# A nanobody against a bacterial SCP2 domain-containing protein

The nanobody covers a patch of a bacterial SCP2 domain-containing protein where helices, a short strand and loops bring hydrophobic and charged side chains together. All structures and binding outcomes here come from computation, not experiment.

Target: MSDLNNDIEEVIKNLKLADRKSLNNIYLQLIDEQNENIFINLDTGESIKELLHNTHSLIIKMSIQTFNELKNNEKHPEDLMFEEKIKISGDLKLLQ

Starting nanobody: QVQLVESGGGLVQPGGSLRLSCAASGFTFSRYWMNWYRQVPGQGLEWVTSISYGGTTFYADSVKGRFTVSRDNPKSTVSLQMNSLKPEDTGVYYCMAFRLFDPPDEHWGQGTQVTVSS

Predicted complex (target, then binder):
Amino acid sequence: MSDLNNDIEEVIKNLKLADRKSLNNIYLQLIDEQNENIFINLDTGESIKELLHNTHSLIIKMSIQTFNELKNNEKHPEDLMFEEKIKISGDLKLLQ
Amino acid sequence: QVQLVESGGGLVQPGGSLRLSCAASGFTFSRYWMNWYRQVPGQGLEWVTSISYGGTTFYADSVKGRFTVSRDNPKSTVSLQMNSLKPEDTGVYYCMAFRLFDPPDEHWGQGTQVTVSS
């Protein structure tokens, strides 16, 4: 398995999030082929299997396949969003 | 000139319905993620709902099942159907257009008042 922290940093860079002041309450939700969820805190790199209900957050959702496409810079993230392969829910002001 | 204009707010009894509309002009509407926020008295801005470029919808837990967001790209409008309204839904509702890339961009409307009271 590749180093997940390095992979997350590459995806943050390719999502154009690397120069934000803070990624507090921004989570990456990864869905594997068995429809299992992993939530990754983008500020700390910590992973959890469930995000608490009613957490004030922004969630960036994608499959493992889409995560790998971003990591490897195979597609532009705007194209992936238009294709609905990257979905964003929650408070977009957290990206400020 | 970028403009977002909300309409459809008003006074309604608990359990009632309202339909908000947001008319957009001055930008390429179909390339923006559209959002509704509300300012509840005594609280900060609260995210209510979002609708993606392709029509995928997202809702805050407090409104899920009661509110429905939709967009009409040819008419450059986004609408919010609010059913089963509660006093805690009272607030000023803002339409917001968001684009993350090339360049990032954010536009806000002036707001429309919704009051849910007996």
């Amino acid at each position: 398995m590749s180093d997940l922290n390095n992979d997350i940093e590459e995806v943050i860079k390719n999502l154009k999030l690397a120069d934000r002041k803070s990624l507090n309450n921004i989570y990456l939700q990864l869905i594997d082929e068995q429809n299992e969820n992993i939530f990754i805190n983008l500020d700390t790199g910590e992973s959890i299997k469930e995000l608490l209900h009613n957490t004030h957050s922004l969630i960036i959702k994608m499959s493992i396949q889409t995560f790998n496409e971003l990591k490897n810079n195979e597609k532009h993230p705007e194209d992936l969003m238009f294709e609905e392969k990257i979905k964003i829910s929650g408070d977009l002001k957290l990206l400020q | 000139q970028v403009q977002l204009v909300e309409s459809g707010g008003g006074l309604v009894q608990p359990g009632g319905s309202l339909r908000l509309s947001c008319a957009a002009s001055g930008f390429t509407f179909s390339r923006y993620w559209m959002n509704w926020y509300r300012q509840v008295p005594g609280q900060g801005l609260e995210w209510v709902t979002s609708i993606s470029y392709g029509g995928t919808t997202f809702y805050a837990d407090s409104v899920k099942g009661r509110f429905t967001v939709s967009r009409d790209n040819p008419k450059s409008t986004v609408s919010l159907q609010m059913n089963s309204l509660k006093p805690e839904d009272t607030g000023v509702y803002y339409c917001m257009a968001f684009r993350l890339f090339d360049p990032p961009d954010e536009h806000w409307g002036q707001g429309t008042q919704v009051t849910v009271s007996s």

Numbering runs sequentially along each chain, not by an antibody scheme. Every change is in the nanobody, and each variant is compared with the template, the best design so far.

## S30T

Q: S30 in CDR1 only grazes target F82. Is S30T bad news for binding?

A: No, good news: predicted binding rises, and T30 enters the template. It too grazes F82, while nanobody D61 stops packing against target H53. These contacts don't explain the gain.

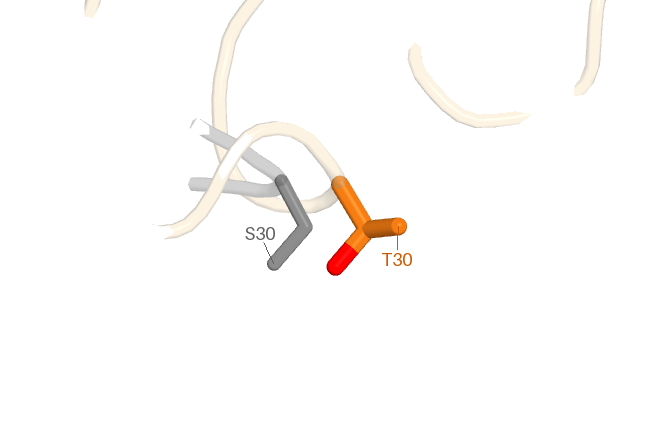
S30T, with no target residue near enough to draw; close-ups show old side chains gray, new ones orange and target residues blue. In every panel, a dashed line is a polar contact in that particular model; the discussion ignores those that don't recur across predictions.

## T56S/D102G

Q: T56 in CDR2 brushes target E84, and D102 in CDR3 hydrogen-bonds to target H76. How would T56S/D102G change the interaction?

A: It would weaken it greatly, the prediction says, leaving no reliable pose. Glycine may loosen CDR3, though either change could be responsible.

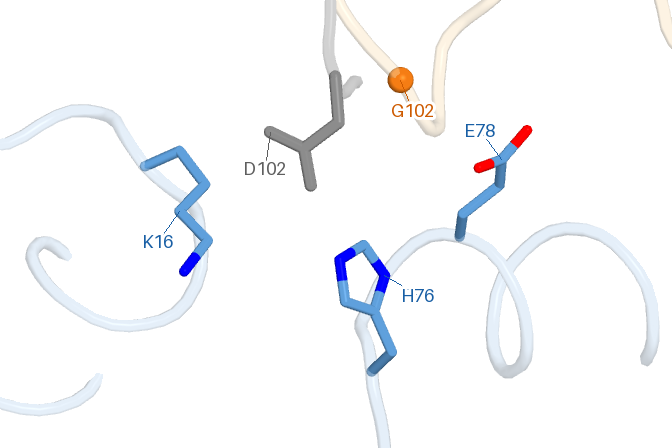
D102G overlaid on the template's pose, with target K16, H76 and E78.

## R99Q

Q: R99 in CDR3 forms a salt bridge with target E78. Should I expect R99Q to boost binding?

A: No, expect a steep decline, with no convincing pose. Neutral glutamine cannot replace the charge pairing, which probably anchors the loop.

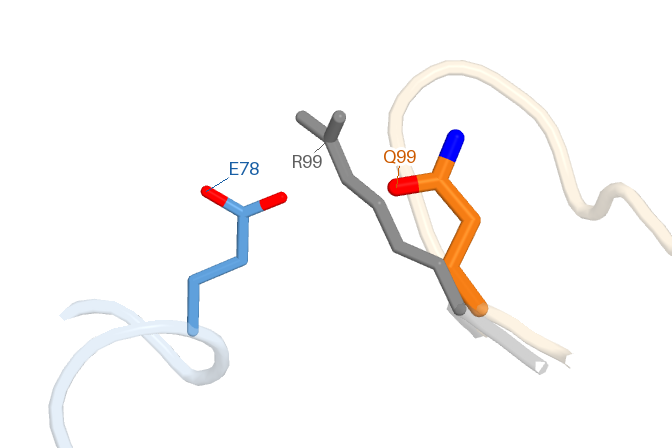
R99Q beside target E78.

## Y53S/F101L

Q: Y53 in CDR2 rests on target M81 and F82, and F101 in CDR3 on target L15, K16, P77, E78 and M81. Does Y53S/F101L spell trouble?

A: No, predicted binding improves, and both changes carry forward. S53 touches only F82, and L101 only E78. Nanobody R31 gains a salt bridge to target D79, T56 a hydrogen bond to target E84, and R99 packing against E78. Nanobody W47 and E106 lose their bonds to target G90 and K93, respectively. Smaller side chains may let the loops settle closer to the acidic residues.

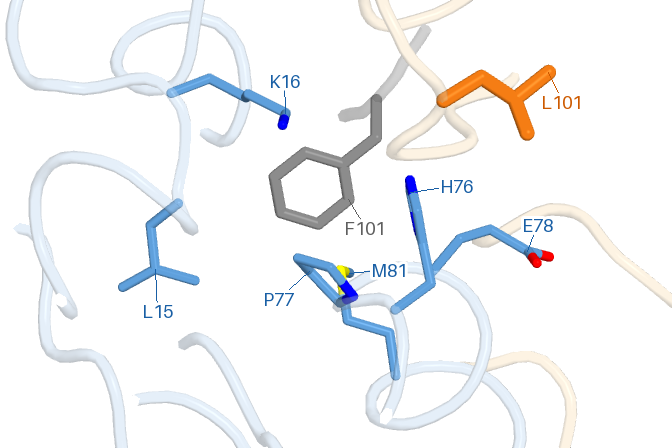
F101L among target L15, K16, P77, E78 and M81.

## L101F

Q: L101 lies against target E78. What would L101F do to the interaction?

A: It would sharply weaken it in the model, and the pose becomes uncertain. The starting design accommodated this ring, so its fit seems to depend on the surrounding residues.

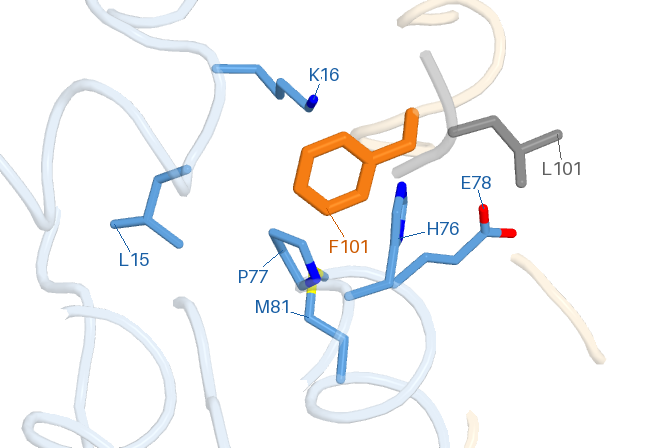
L101F near target L15, K16, P77, E78 and M81.

## S53P/L100I/D102N

Q: S53 contacts target F82, L100 in CDR3 contacts target P77 and M81, and D102 now forms a salt bridge with target K16. Is a boost likely from S53P/L100I/D102N?

A: No, expect a large drop and no dependable pose. Proline constrains the backbone, isoleucine branches close to it, and asparagine removes a charge. Any of these could contribute.

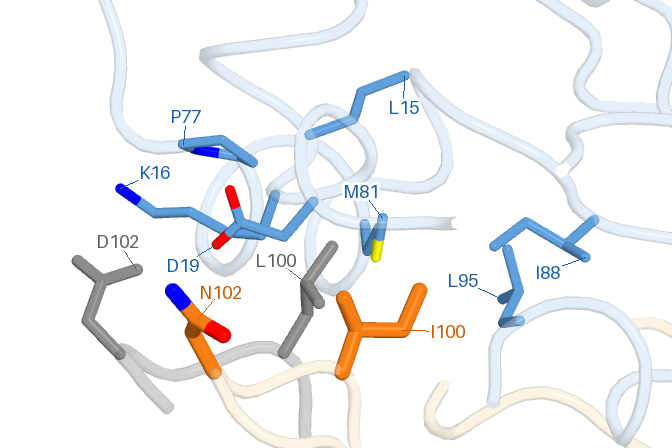
L100I and D102N near target K16, P77, M81 and L95.

## F58G/D102S

Q: F58 in CDR2 lies across target strand residues K87, I88 and S89, while D102 pairs with target K16. Is F58G/D102S bad news?

A: Yes, predicted binding suffers badly. G58 makes no lasting contact, and S102 touches K16 without a salt bridge. Lost packing and lost charge may both matter.

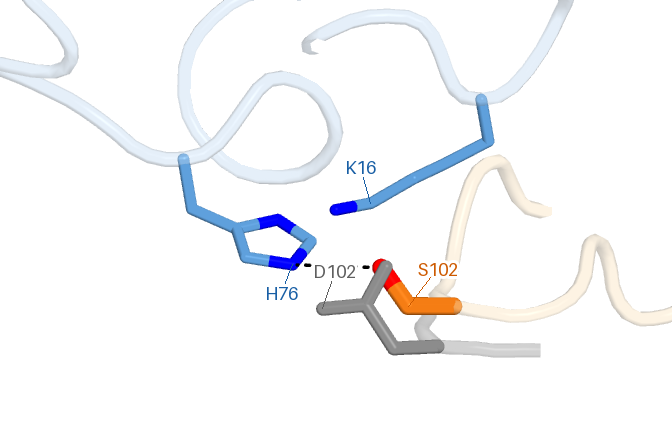
D102S with target K16 and H76.

## S52Y

Q: S52 in CDR2 hydrogen-bonds to target E84. How would S52Y affect the interaction?

A: It would weaken it, by prediction. Y52 packs against target E84 and K87 and bonds to the backbone of I88, and other contacts appear nearby. However, the E84 hydrogen bond goes, as do nanobody R31's salt bridge to target D79 and S53's contact with target F82. The ring probably shifts the binder away from those partners.

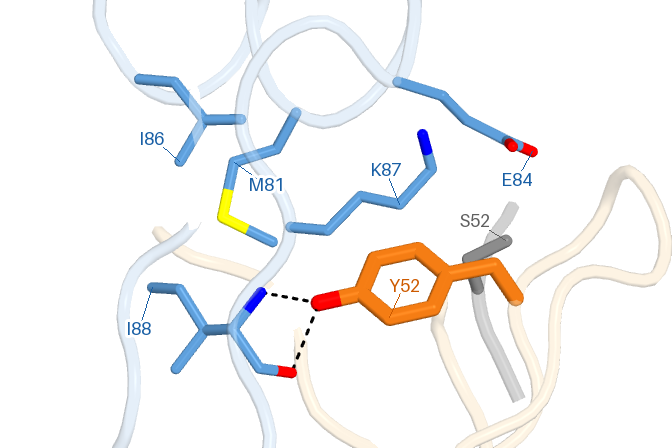
S52Y beside target E84, K87 and I88.

## R99G

Q: R99 both packs against target E78 and pairs with its charge. Should I expect a boost from R99G?

A: No, expect a severe decline, without a trustworthy pose. Glycine, like glutamine, lacks the positive charge, which again suggests that the salt bridge matters.

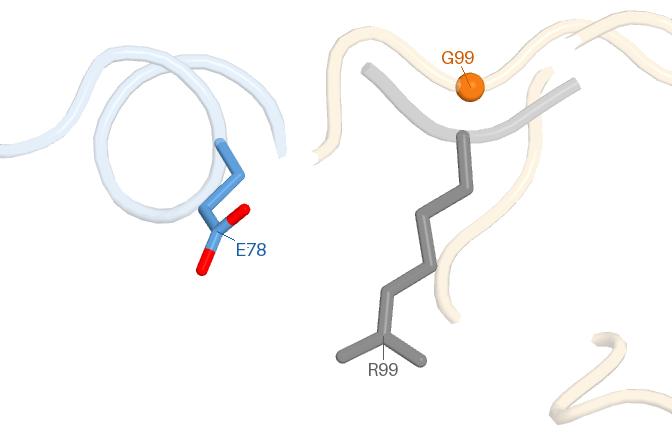
R99G next to target E78.

## L100I/E106R

Q: L100 sits on target P77 and M81, and E106 in CDR3 hydrogen-bonds to target Q96. Honestly, is L100I/E106R bad for binding?

A: Yes, predicted binding falls heavily, and no clear pose emerges. Arginine might be repelled by target K93, or isoleucine might fit poorly; this variant cannot separate the two.

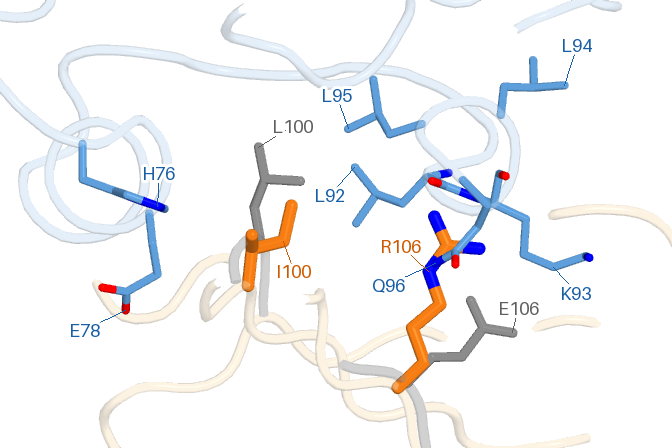
L100I and E106R overlaid on the template's pose, with target E78, K93, L95 and Q96.

## T30D/N35T/G55R

Q: T30 and N35 in CDR1 and G55 in CDR2 lightly brush target F82, L92 and E84, respectively. How would T30D/N35T/G55R change the interaction?

A: It would strengthen it in the model, so all three join the template. D30 and T35 remain marginal, and R55 has no consistent contact. Nanobody W47 regains its bond to the backbone of target G90, and L100 reaches target L95. The benefit may be indirect, and no single change can be credited.

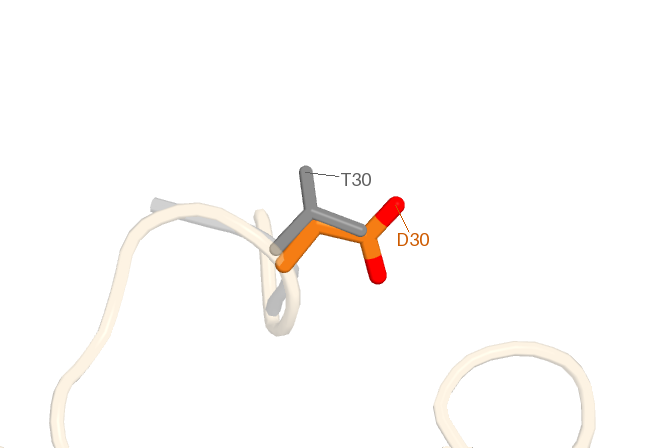
T30D, with no target residue close enough to draw.

## S53Y/L101F

Q: S53 touches target F82, and L101 touches target E78. Should I expect S53Y/L101F to help?

A: No, expect much weaker binding and an unresolved pose. Both rings were in the starting design, but the altered interface may no longer have room for them.

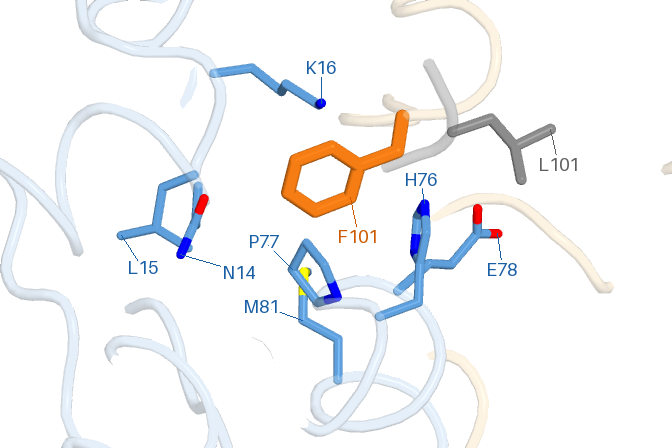
L101F with target L15, K16, P77, E78 and M81.

## R99Q/L100I/L101F

Q: R99 and L101 contact target E78, the arginine through a salt bridge, while L100 lies among target P77, E78, M81 and L95. Is R99Q/L100I/L101F bad news?

A: Yes, computed binding suffers greatly, with no credible pose. R99Q and L101F each hurt earlier templates alone, so this says little about L100I.

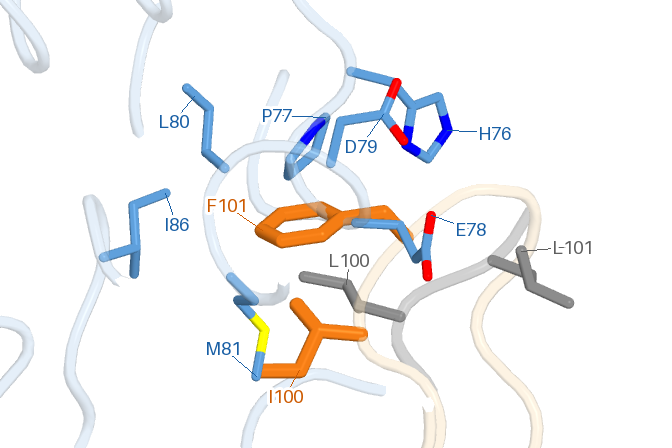
L100I and L101F overlaid on the template's pose, near target P77, E78 and M81.

## L101F in the D30/T35/R55 template

Q: L101 still rests on target E78. How would L101F alone alter the interaction here?

A: It would weaken it markedly, leaving the modelled pose in doubt. As before, leucine seems to suit this loop arrangement better than a rigid ring.

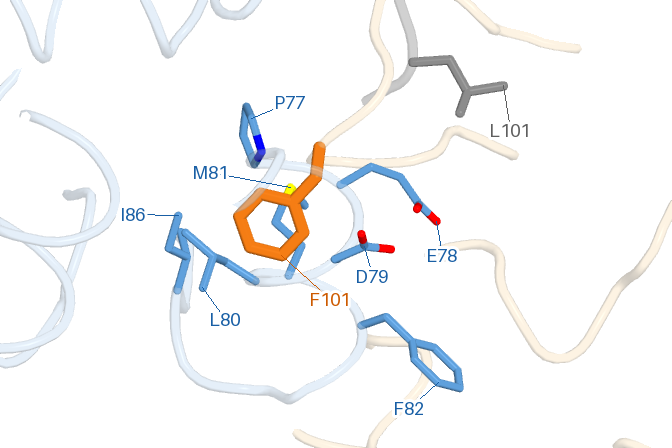
L101F overlaid on the template's pose, near target P77, E78, M81 and F82.

## L100I

Q: L100 nestles against target P77, E78, M81 and L95. Should I expect a boost from L100I alone?

A: No, expect a large decline and no settled pose. The two residues are equal in size and similarly hydrophobic, so the likely cause is shape: branching next to the backbone may distort the loop or shorten its reach.

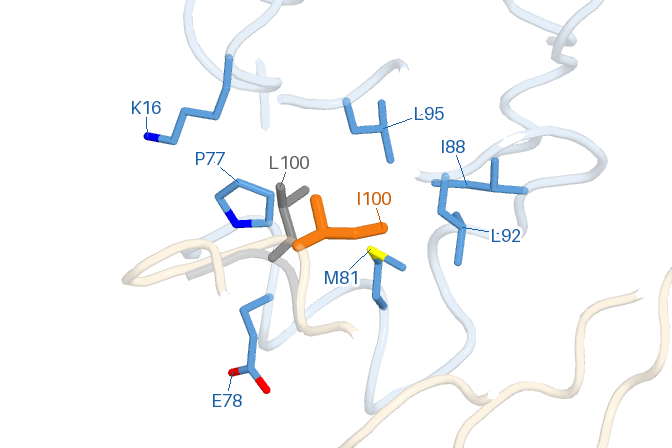
L100I overlaid on the template's pose, with target P77, E78, M81 and L95.

## S53Y

Q: S53 lies against target F82. Is S53Y by itself bad news?

A: Yes, predicted binding drops steeply, and the pose is unreliable. Tyrosine was tolerated alongside the original residues, but it probably crowds the present arrangement.

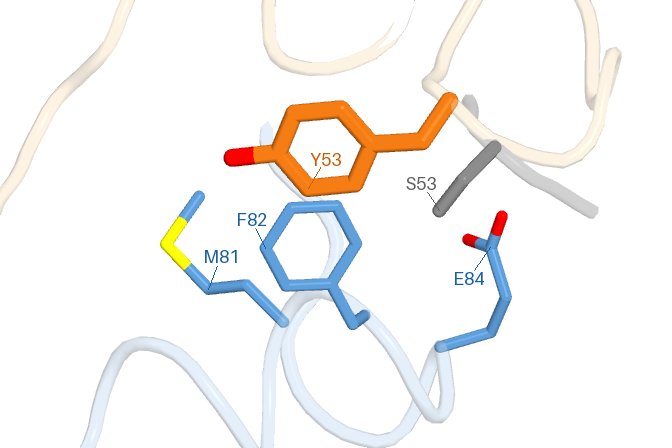
S53Y beside target M81, F82 and E84.

## L100Y/E106Y

Q: L100 contacts target P77, E78, M81 and L95, while E106 now just skims target K93 and Q96. How would L100Y/E106Y change the interaction?

A: It would strengthen it, by prediction, and both changes are kept. Y100 retains leucine's partners, adds target L15 and I88, and hydrogen-bonds to the L15 backbone. Y106 packs against target L92, K93 and Q96 and bonds to the backbones of L92 and Q96. Nanobody L45 and M96 gain contacts, while W33, F58 and D61 lose some. Tyrosine plausibly suits both sites by pairing a hydrophobic ring with a hydroxyl that can reach exposed backbone, though their separate contributions are unknown.

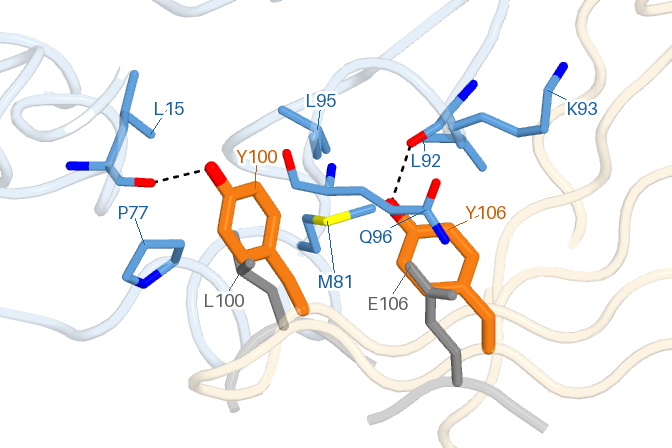
L100Y and E106Y among target L15, P77, M81, L92, K93, L95 and Q96.

## The best design

The best design carries S30D/N35T/Y53S/G55R/L100Y/F101L/E106Y. Its predicted binding is far better than the starting nanobody's, and its interface is modelled with confidence.

Final nanobody: QVQLVESGGGLVQPGGSLRLSCAASGFTFDRYWMTWYRQVPGQGLEWVTSISSGRTTFYADSVKGRFTVSRDNPKSTVSLQMNSLKPEDTGVYYCMAFRYLDPPDYHWGQGTQVTVSS

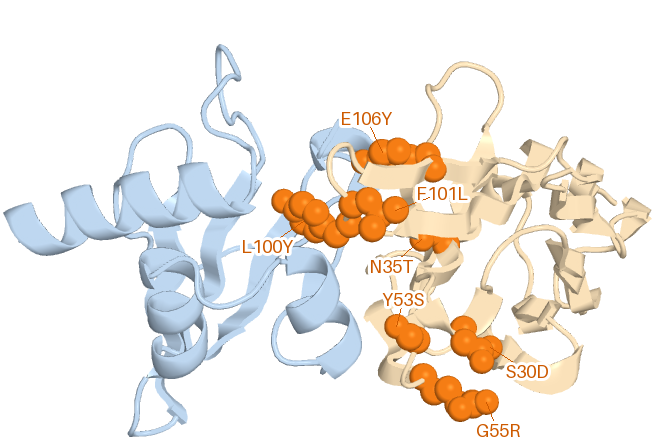
The final complex, with the target pale blue, the binder pale orange and side chains that differ from the start as orange spheres.

## What this target wants

The predictions favor aromatic cover for the target's hydrophobic patch around M81, I88, L92 and L95, supplied by nanobody W33, F98, Y100 and Y106, with F58 on the adjoining strand. Framework Y37, W47 and W108 cover target G90 through K93, although they were never varied.

At the acidic edge, they favor positive charge: nanobody R99 pairs with target E78, and R31 with E78 and D79. Small polar S52 and T56 hydrogen-bond to target E84. Serine at nanobody position 53 and leucine at 101 suit the final arrangement. D102, near target K16, seems worth keeping, though it was only changed alongside other residues.

The predictions argue against removing the charge at nanobody position 99, placing isoleucine at 100 or tyrosine at 52, and restoring rings at 53 or 101 once both are smaller. Bulk appears to help only where there is room for it.